The target is the purine-binding chemotaxis protein CheW from Oryzihumus.

Target sequence: MNGTRQLSSFTVDDGLFGLDVEHVQEVIRTPRITPVPLAPPAVLGLANLRGQVVTVLDLRTRLGLEPRPGPGAVTVVVRHEGEVVGLVADAPGDVFEVDEDQQDPPPEALTGPPADLISGTCRLPDRLLLVLDVEQAVRVTAPA

Starting nanobody, numbered sequentially along the chain: EVQLVESGGGLVQAGGSLRLSCVASGILSSYGMMAWYRQPPGNERDWVATIIGGLGFYADSVKGRFTVSRDNAKNTLYLQMNSLEPEDTATYYCWDDYRQIWGQGTLVTVSS

Predicted complex (target, then binder):
């Protein structure tokens, strides 16, 4: 089927987000995070994943959503072009296989901070999945 | 034919609150991508807030003061506006991105 892709999903608040499965190394319970002084707002800190030190980002803050006390329950470990970064989210979701006719470009009404992070949307039977731009999602620098 | 009808605008003193409503007819999809825009007098239409997939996103100028929400059972989009400032004075428009249609607008005037 042309345009078929597999998306690993996870939630933040009522929102369902996804990344192509090829970029998701694993989804784990959020580990102990060591804060980094003077880090950008979205950087929660560093975590040791089986000897690998990875930067852990708060997806909620990257999206411009209100922060909440404590990190979310899951960390999506993302790899892209040699970088490995943790994205903290609220819960894991299913893996979805979506066709080209389910996929739409980013909507015109999506502006401001999330517009850089959302590369498209996928229409599912009962909700909308927001596709993250993997390159933007793993960037450590926060928007101005 | 789908139509959007805004209501809830009016005159309010600075620091006050208003709740705008946008009722949509004929919406059958749960795809909740709708938005609020505003056009201040003598200025261009500016983005205010978007609701998509159950999440609200906001322009910096209104973040923390405005909340967008949607009641799918009533086909209604809301904008709760708190701590209003004179700079919030504008005609507020509802936008349905799926159908690419605007509402007629509701005027909000915030007095000093």
């Amino acid at each position: 089927m042309n345009g078929t892709r597999q998306l690993s999903s996870f939630t933040v608040d009522d929102g369902l987000f996804g990344l192509d499965v090829e970029h998701v190394q694993e989804v784990i319970r959020t580990p102990r995070i060591t804060p980094v002084p003077l880090a950008p707002p979205a950087v929660l800190g560093l975590a040791n994943l089986r000897g690998q030190v990875v930067t852990v980002l708060d997806l909620r803050t990257r999206l411009g959503l209100e922060p909440r006390p404590g990190p979310g329950a899951v960390t999506v470990v993302v790899r892209h072009e040699g970088e490995v970064v943790g994205l903290v989210a609220d819960a894991p979701g299913d893996v979805f296989e979506v066709d080209e006719d389910q996929q739409d470009p980013p909507p015109e009404a999506l502006t401001g901070p999330p517009a850089d992070l959302i590369s498209g949307t996928c229409r599912l039977p009962d909700r909308l999945l927001l596709v993250l731009d993997v390159e933007q999602a793993v960037r450590v620098t926060a928007p101005a | 034919e789908v139509q959007l009808v805004e209501s809830g605008g009016g005159l309010v003193q600075a620091g006050g609150s208003l709740r705008l409503s946008c009722v949509a007819s004929g919406i059958l999809s749960s795809y909740g991508m709708m938005a609020w825009y505003r056009q201040p007098p003598g200025n261009e239409r500016d983005w205010v807030a978007t609701i998509i997939g159950g999440l609200g996103f906001y322009a910096d100028s209104v973040k923390g003061r405005f909340t967008v929400s949607r009641d799918n059972a009533k086909n209604t989009l809301y904008l709760q506006m708190n701590s209003l400032e004179p700079e919030d004075t504008a005609t507020y428009y509802c936008w349905d991105d799926y159908r690419q249609i605007w509402g007629q607008g509701t005027l909000v005037t915030v007095s000093s």

All structures and outcomes here are computed rather than measured, and real binding may differ.

The first variant changes the binder's tyrosine 31 to valine and leucine 55 to arginine. Tyr31, in CDR1, lies against the target's Arg123 and Leu128 and hydrogen-bonds to its Leu124 backbone, while Leu55, in CDR2, covers its Gly15 and Phe17. In essence, these mutations sharply reduce predicted binding. No reliable binding position emerges. A charge may be unwelcome beside the target's Phe17, but either mutation could be responsible.

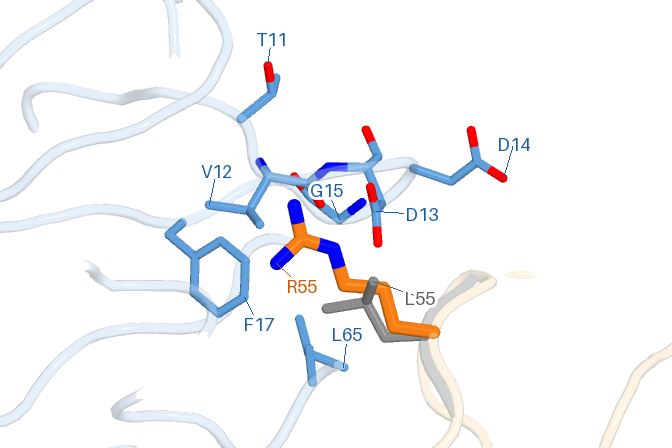
Leucine 55 to arginine, overlaid on the baseline pose, with the old side chain gray, the new one orange, and target residues including Gly15, Phe17 and Leu65 blue. Each close-up shows one of several predicted models, with close polar atoms joined by dashes; a bond that most other predictions lack is treated as absent in the text.

Next comes glycine 54 to aspartate, at a CDR2 position that grazes the target's Asp14. The predicted result is a setback. The complex becomes uncertain, perhaps because the two carboxylates repel or the loop needs glycine's flexibility.

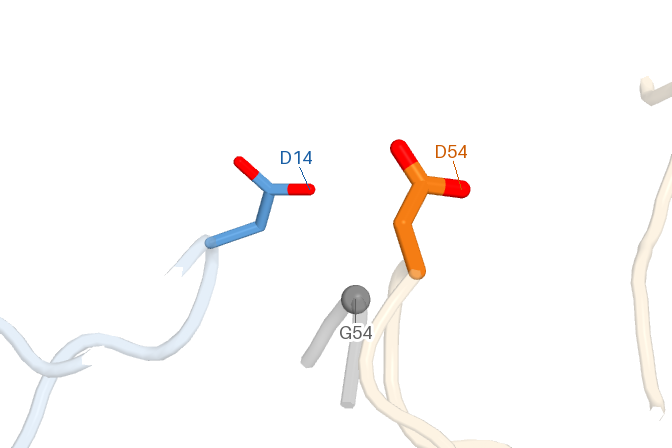
Glycine 54 to aspartate, beside target Asp14.

Another variant pairs tyrosine 31 to phenylalanine with phenylalanine 57 to arginine. Tyr31 makes the contacts described above, and Phe57, in CDR2, rests on the target's Leu63, Leu65 and Pro114. Of the two designs, the baseline is by far the better predicted binder. The variant cannot be placed reliably. It both removes a hydroxyl and brings charge to a nonpolar patch, and either could be costly.

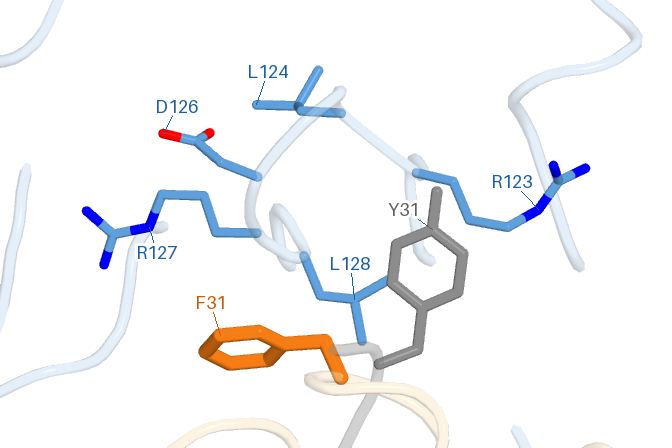
Tyrosine 31 to phenylalanine, overlaid on the baseline pose near target Arg123, Leu124 and Leu128.

Serine 29 to aspartate is combined with phenylalanine 57 to tryptophan. Ser29, in CDR1, has no consistent partner, whereas Phe57 occupies that nonpolar patch. The pair's effect is to boost predicted binding, and both mutations enter the baseline. Trp57 hydrogen-bonds to the target's Leu63 backbone and meets its Leu65, Leu110 and Pro114, while the binder's Leu55 gains contact with target Asp13 and Leu65. Asp29 remains unengaged, so the larger ring with its NH donor is the likelier contributor, though it is not tested alone.

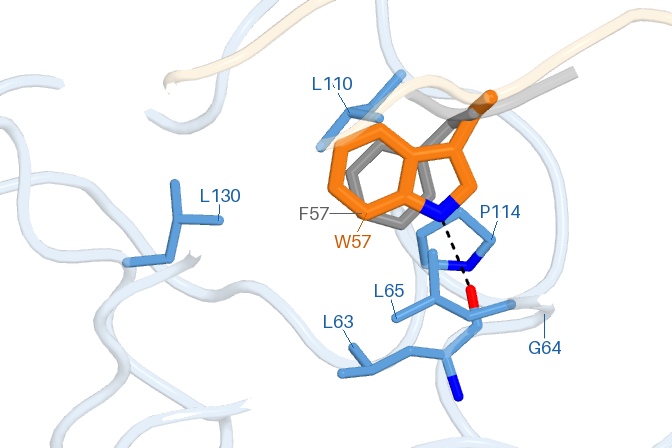
Phenylalanine 57 to tryptophan, among target Leu63, Leu65, Leu110 and Pro114.

Methionine 33 to phenylalanine alters a CDR1 residue touching the target's Pro107 and Leu128. In summary, predicted binding suffers. The ring keeps both partners and adds target Thr121, but the binder's Asp97 now lies near the target's Glu108. Repulsion between these acids may outweigh the extra packing.

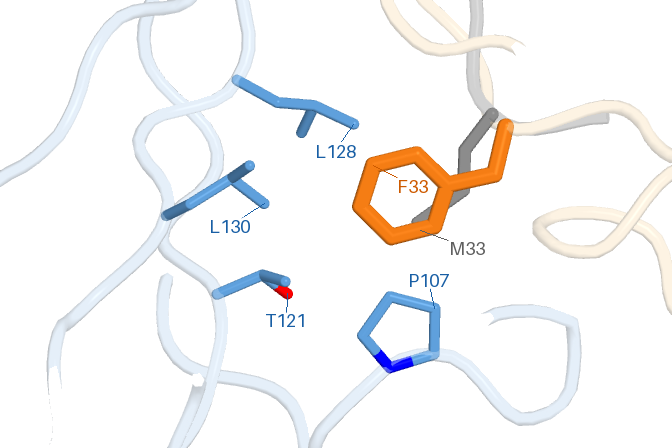
Methionine 33 to phenylalanine, with target Pro107, Thr121 and Leu128.

Tyrosine 31 to aspartate replaces a ring that currently leans on the target's Arg123, Arg127 and Leu128. Between baseline and variant, the prediction favors the baseline. Asp31 retains only Arg127, and the binder's Trp47 and Thr50 lose, respectively, a hydrogen bond and packing with target Ala109. A carboxylate may be poorly accommodated near the target's Asp126 and Leu128, despite the neighboring arginines.

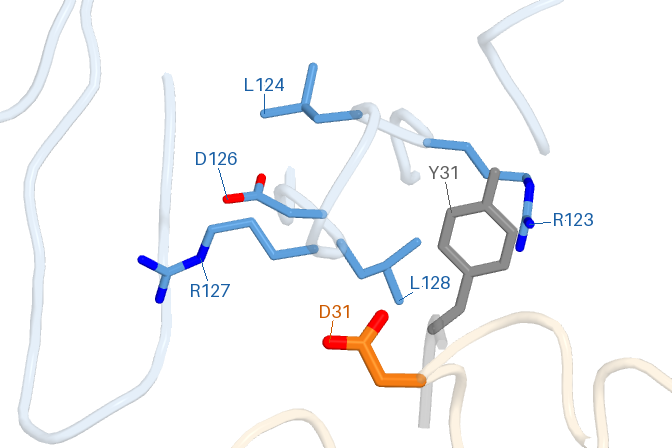
Tyrosine 31 to aspartate, near target Arg123, Asp126, Arg127 and Leu128.

Isoleucine 52 to leucine moves the branch point of a CDR2 side chain that contacts the target's Leu110 and Leu130. What this does is strengthen predicted binding, and Leu52 is carried forward. It keeps those partners and also reaches the target's Pro107 and Leu128. Leucine's shape probably fits this hydrophobic surface better, even though the binder's Trp47 and Thr50 give up hydrogen bonds to the target's Ala109 backbone.

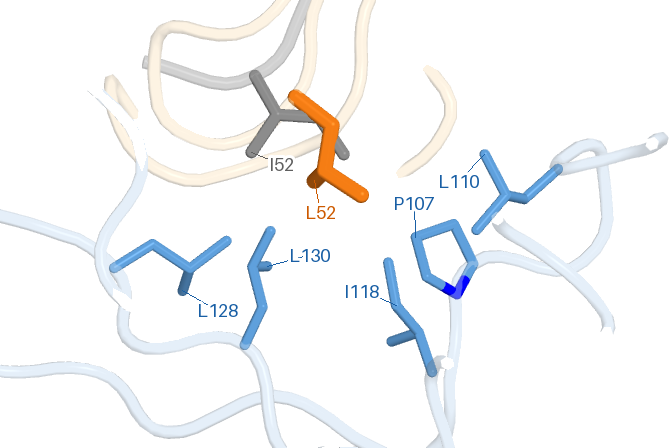
Isoleucine 52 to leucine, among target Pro107, Leu110, Leu128 and Leu130.

Leucine 52 to valine shortens the side chain making those same contacts. The computed verdict is a step backward. Val52 touches only the target's Leu128. It seems too short to span the surface, and contacts gained elsewhere apparently do not compensate.

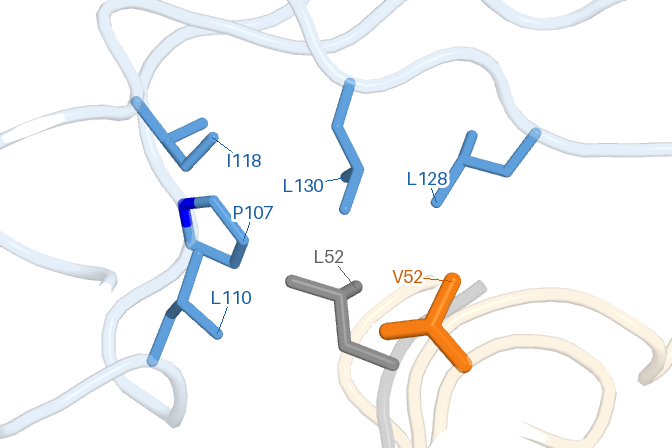
Leucine 52 to valine, with target Pro107, Leu110, Leu128 and Leu130.

Tyrosine 31 to proline removes a residue that now hydrogen-bonds to the target's Pro125 backbone and lies along its Asp126, Arg127 and Leu128. Neither design is clearly the better predicted binder, so the baseline keeps tyrosine. Pro31 only brushes target Leu128, which the binder's Leu52 no longer contacts. These losses do not explain the tie, but they suggest that tyrosine's contacts are dispensable here.

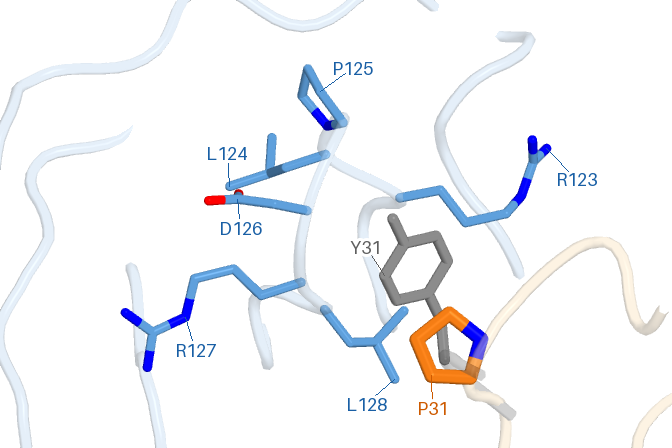
Tyrosine 31 to proline, beside target Pro125, Asp126, Arg127 and Leu128.

Methionine 33 to phenylalanine returns, together with threonine 50 to phenylalanine. Met33 now touches the target's Pro107, Ala109 and Leu110, while Thr50, in CDR2, has no lasting contact. Together the mutations raise predicted binding, and both join the baseline. Phe33 keeps methionine's partners, Phe50 reaches target Leu110 and Pro114, and the binder's framework Trp47 meets target Thr111. Since Phe33 alone was unfavorable earlier, new hydrophobic packing by Phe50 is a plausible cause. However, Phe50 is not tested alone, and Leu52 may have changed how Phe33 fits.

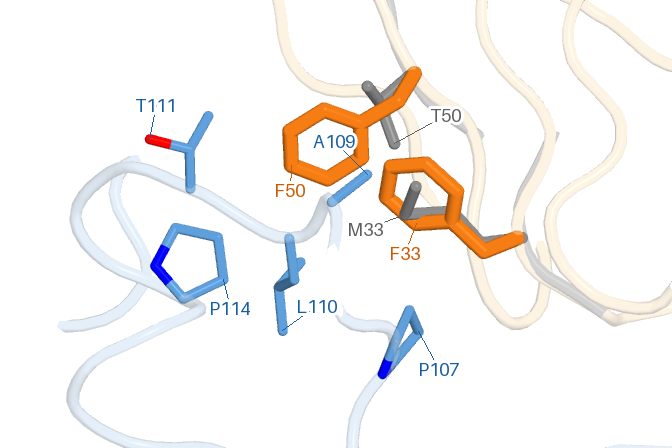
Methionine 33 and threonine 50 to phenylalanine, against target Pro107, Ala109, Leu110, Thr111 and Pro114.

Tyrosine 31 to aspartate is now paired with aspartate 97 to methionine. Tyr31 runs along the target's Asp126, Arg127 and Leu128 and hydrogen-bonds to the Asp126 backbone. Asp97, in CDR3, skims the target's Pro107, Glu108 and Ala109. Overall, the prediction is a major setback. No dependable arrangement is found. Asp31 was unfavorable before and may be again, but the part played by Met97 is unknown.

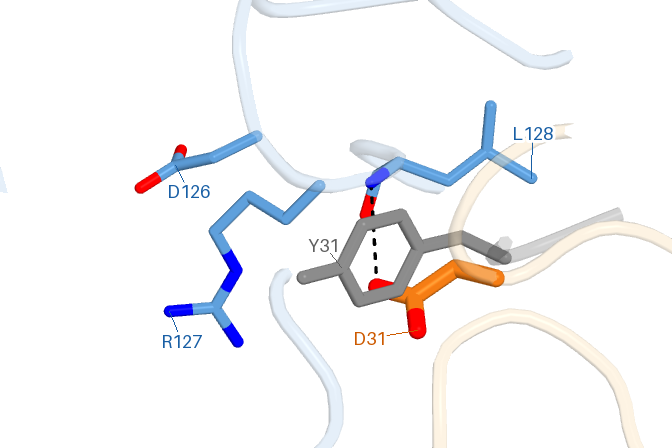
Tyrosine 31 to aspartate, with target Asp126, Arg127 and Leu128.

Leucine 52 to phenylalanine enlarges a side chain presently seated on the target's Pro107 and Leu130. Of the two designs, the baseline is expected to bind much better. Phe52 contacts the target's Gly15, Phe17, Leu128 and Leu130 but leaves Pro107. The ring may be too bulky to sit where leucine does, and touching more residues need not mean fitting better.

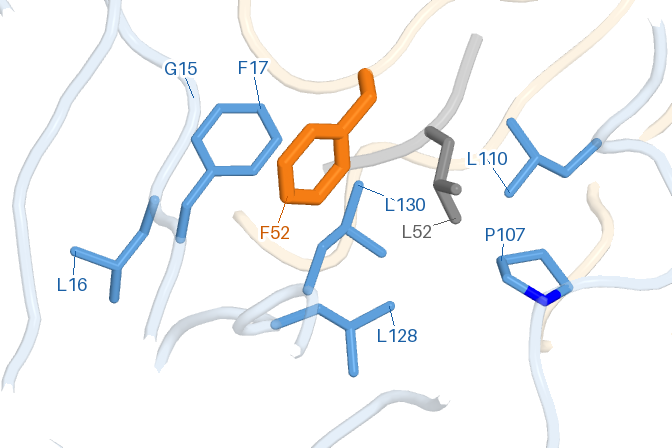
Leucine 52 to phenylalanine, among target Gly15, Phe17, Pro107, Leu128 and Leu130.

Tyrosine 31 to phenylalanine is combined with glycine 53 to proline. Tyr31 holds its hydrogen bond to the target's Asp126 backbone, and Gly53, in CDR2, lightly touches target Asp14, Gly15 and Leu128. The net effect is to weaken predicted binding greatly. The modelled complex is too uncertain to read. Proline may distort CDR2, though its effect cannot be separated from that of the lost hydroxyl.

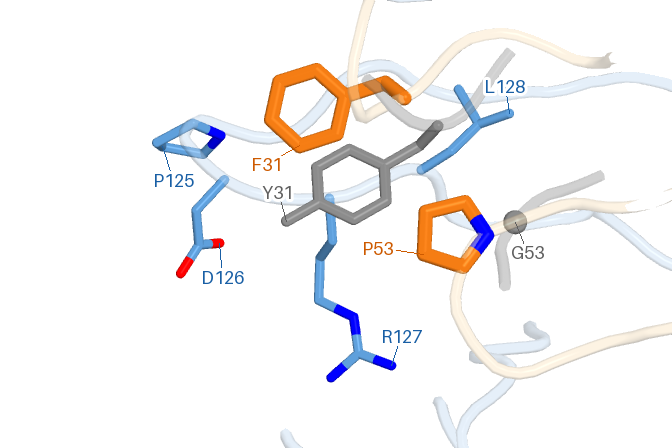
Tyrosine 31 to phenylalanine and glycine 53 to proline, with target Pro125, Asp126, Arg127 and Leu128.

Leucine 52 to threonine puts a small polar residue where leucine meets the target's Pro107 and Leu130. This amounts to a large predicted loss. The variant finds no convincing placement. Threonine resembles valine in size, so it probably combines short reach with the cost of burying a hydroxyl against hydrocarbon.

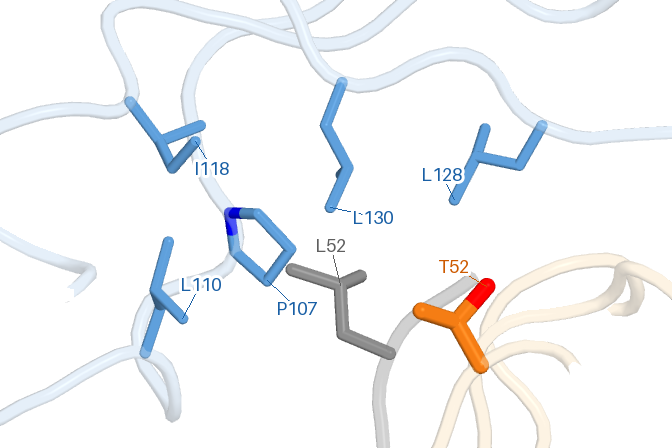
Leucine 52 to threonine, near target Pro107, Leu110, Leu128 and Leu130.

Tryptophan 95 to tyrosine changes a CDR3 residue in marginal contact with the target's Ala109. Here the better predicted binder is the variant, which becomes the baseline. Tyr95 still only grazes Ala109, but the binder's Phe50 gains contact with target Thr111. The smaller ring may let its neighbors settle, since its own contacts do not explain the gain.

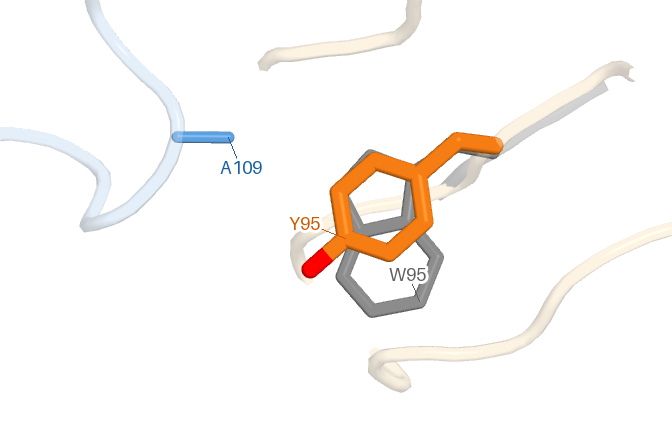
Tryptophan 95 to tyrosine, beside target Ala109.

The best design overall carries Asp29, Phe33, Phe50, Leu52, Trp57 and Tyr95. It has a confidently modelled interface and is predicted to bind far better than the starting nanobody.

Final sequence: EVQLVESGGGLVQAGGSLRLSCVASGILDSYGFMAWYRQPPGNERDWVAFILGGLGWYADSVKGRFTVSRDNAKNTLYLQMNSLEPEDTATYYCYDDYRQIWGQGTLVTVSS

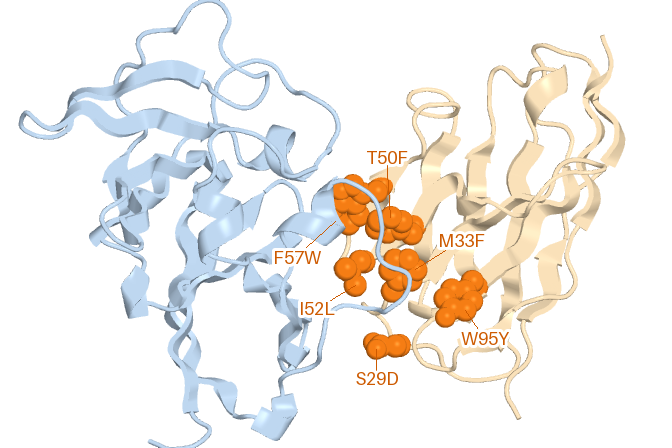
The whole final complex, with the target pale blue, the binder pale orange, and side chains that differ from the start as orange spheres.

Against CheW, the predictions favor a largely hydrophobic binder face centered on CDR2. Position 52 prefers leucine, against the target's Pro107 and Leu130, over shorter, beta-branched, polar or aromatic alternatives. Leu55 covers the target's Gly15, Phe17 and Leu65, and Trp57 combines packing on its Leu65 and Pro114 with a hydrogen bond to its Leu63 backbone. The aromatic Phe33 and Phe50, favored as a pair, join Trp47 along the target's stretch from Pro107 to Pro114, and tyrosine is preferred to tryptophan at binder position 95.

The binder's Gln100 hydrogen-bonds to target Glu108, and its Tyr31 to the target's Asp126 backbone, although proline at position 31 is tolerated in an earlier baseline. The predictions disfavor aspartate at binder positions 31 and 54. Arginine at 55 or 57, proline at 53, methionine at 97, and valine or phenylalanine at 31 also warrant caution, though each appears only in an unfavorable pair.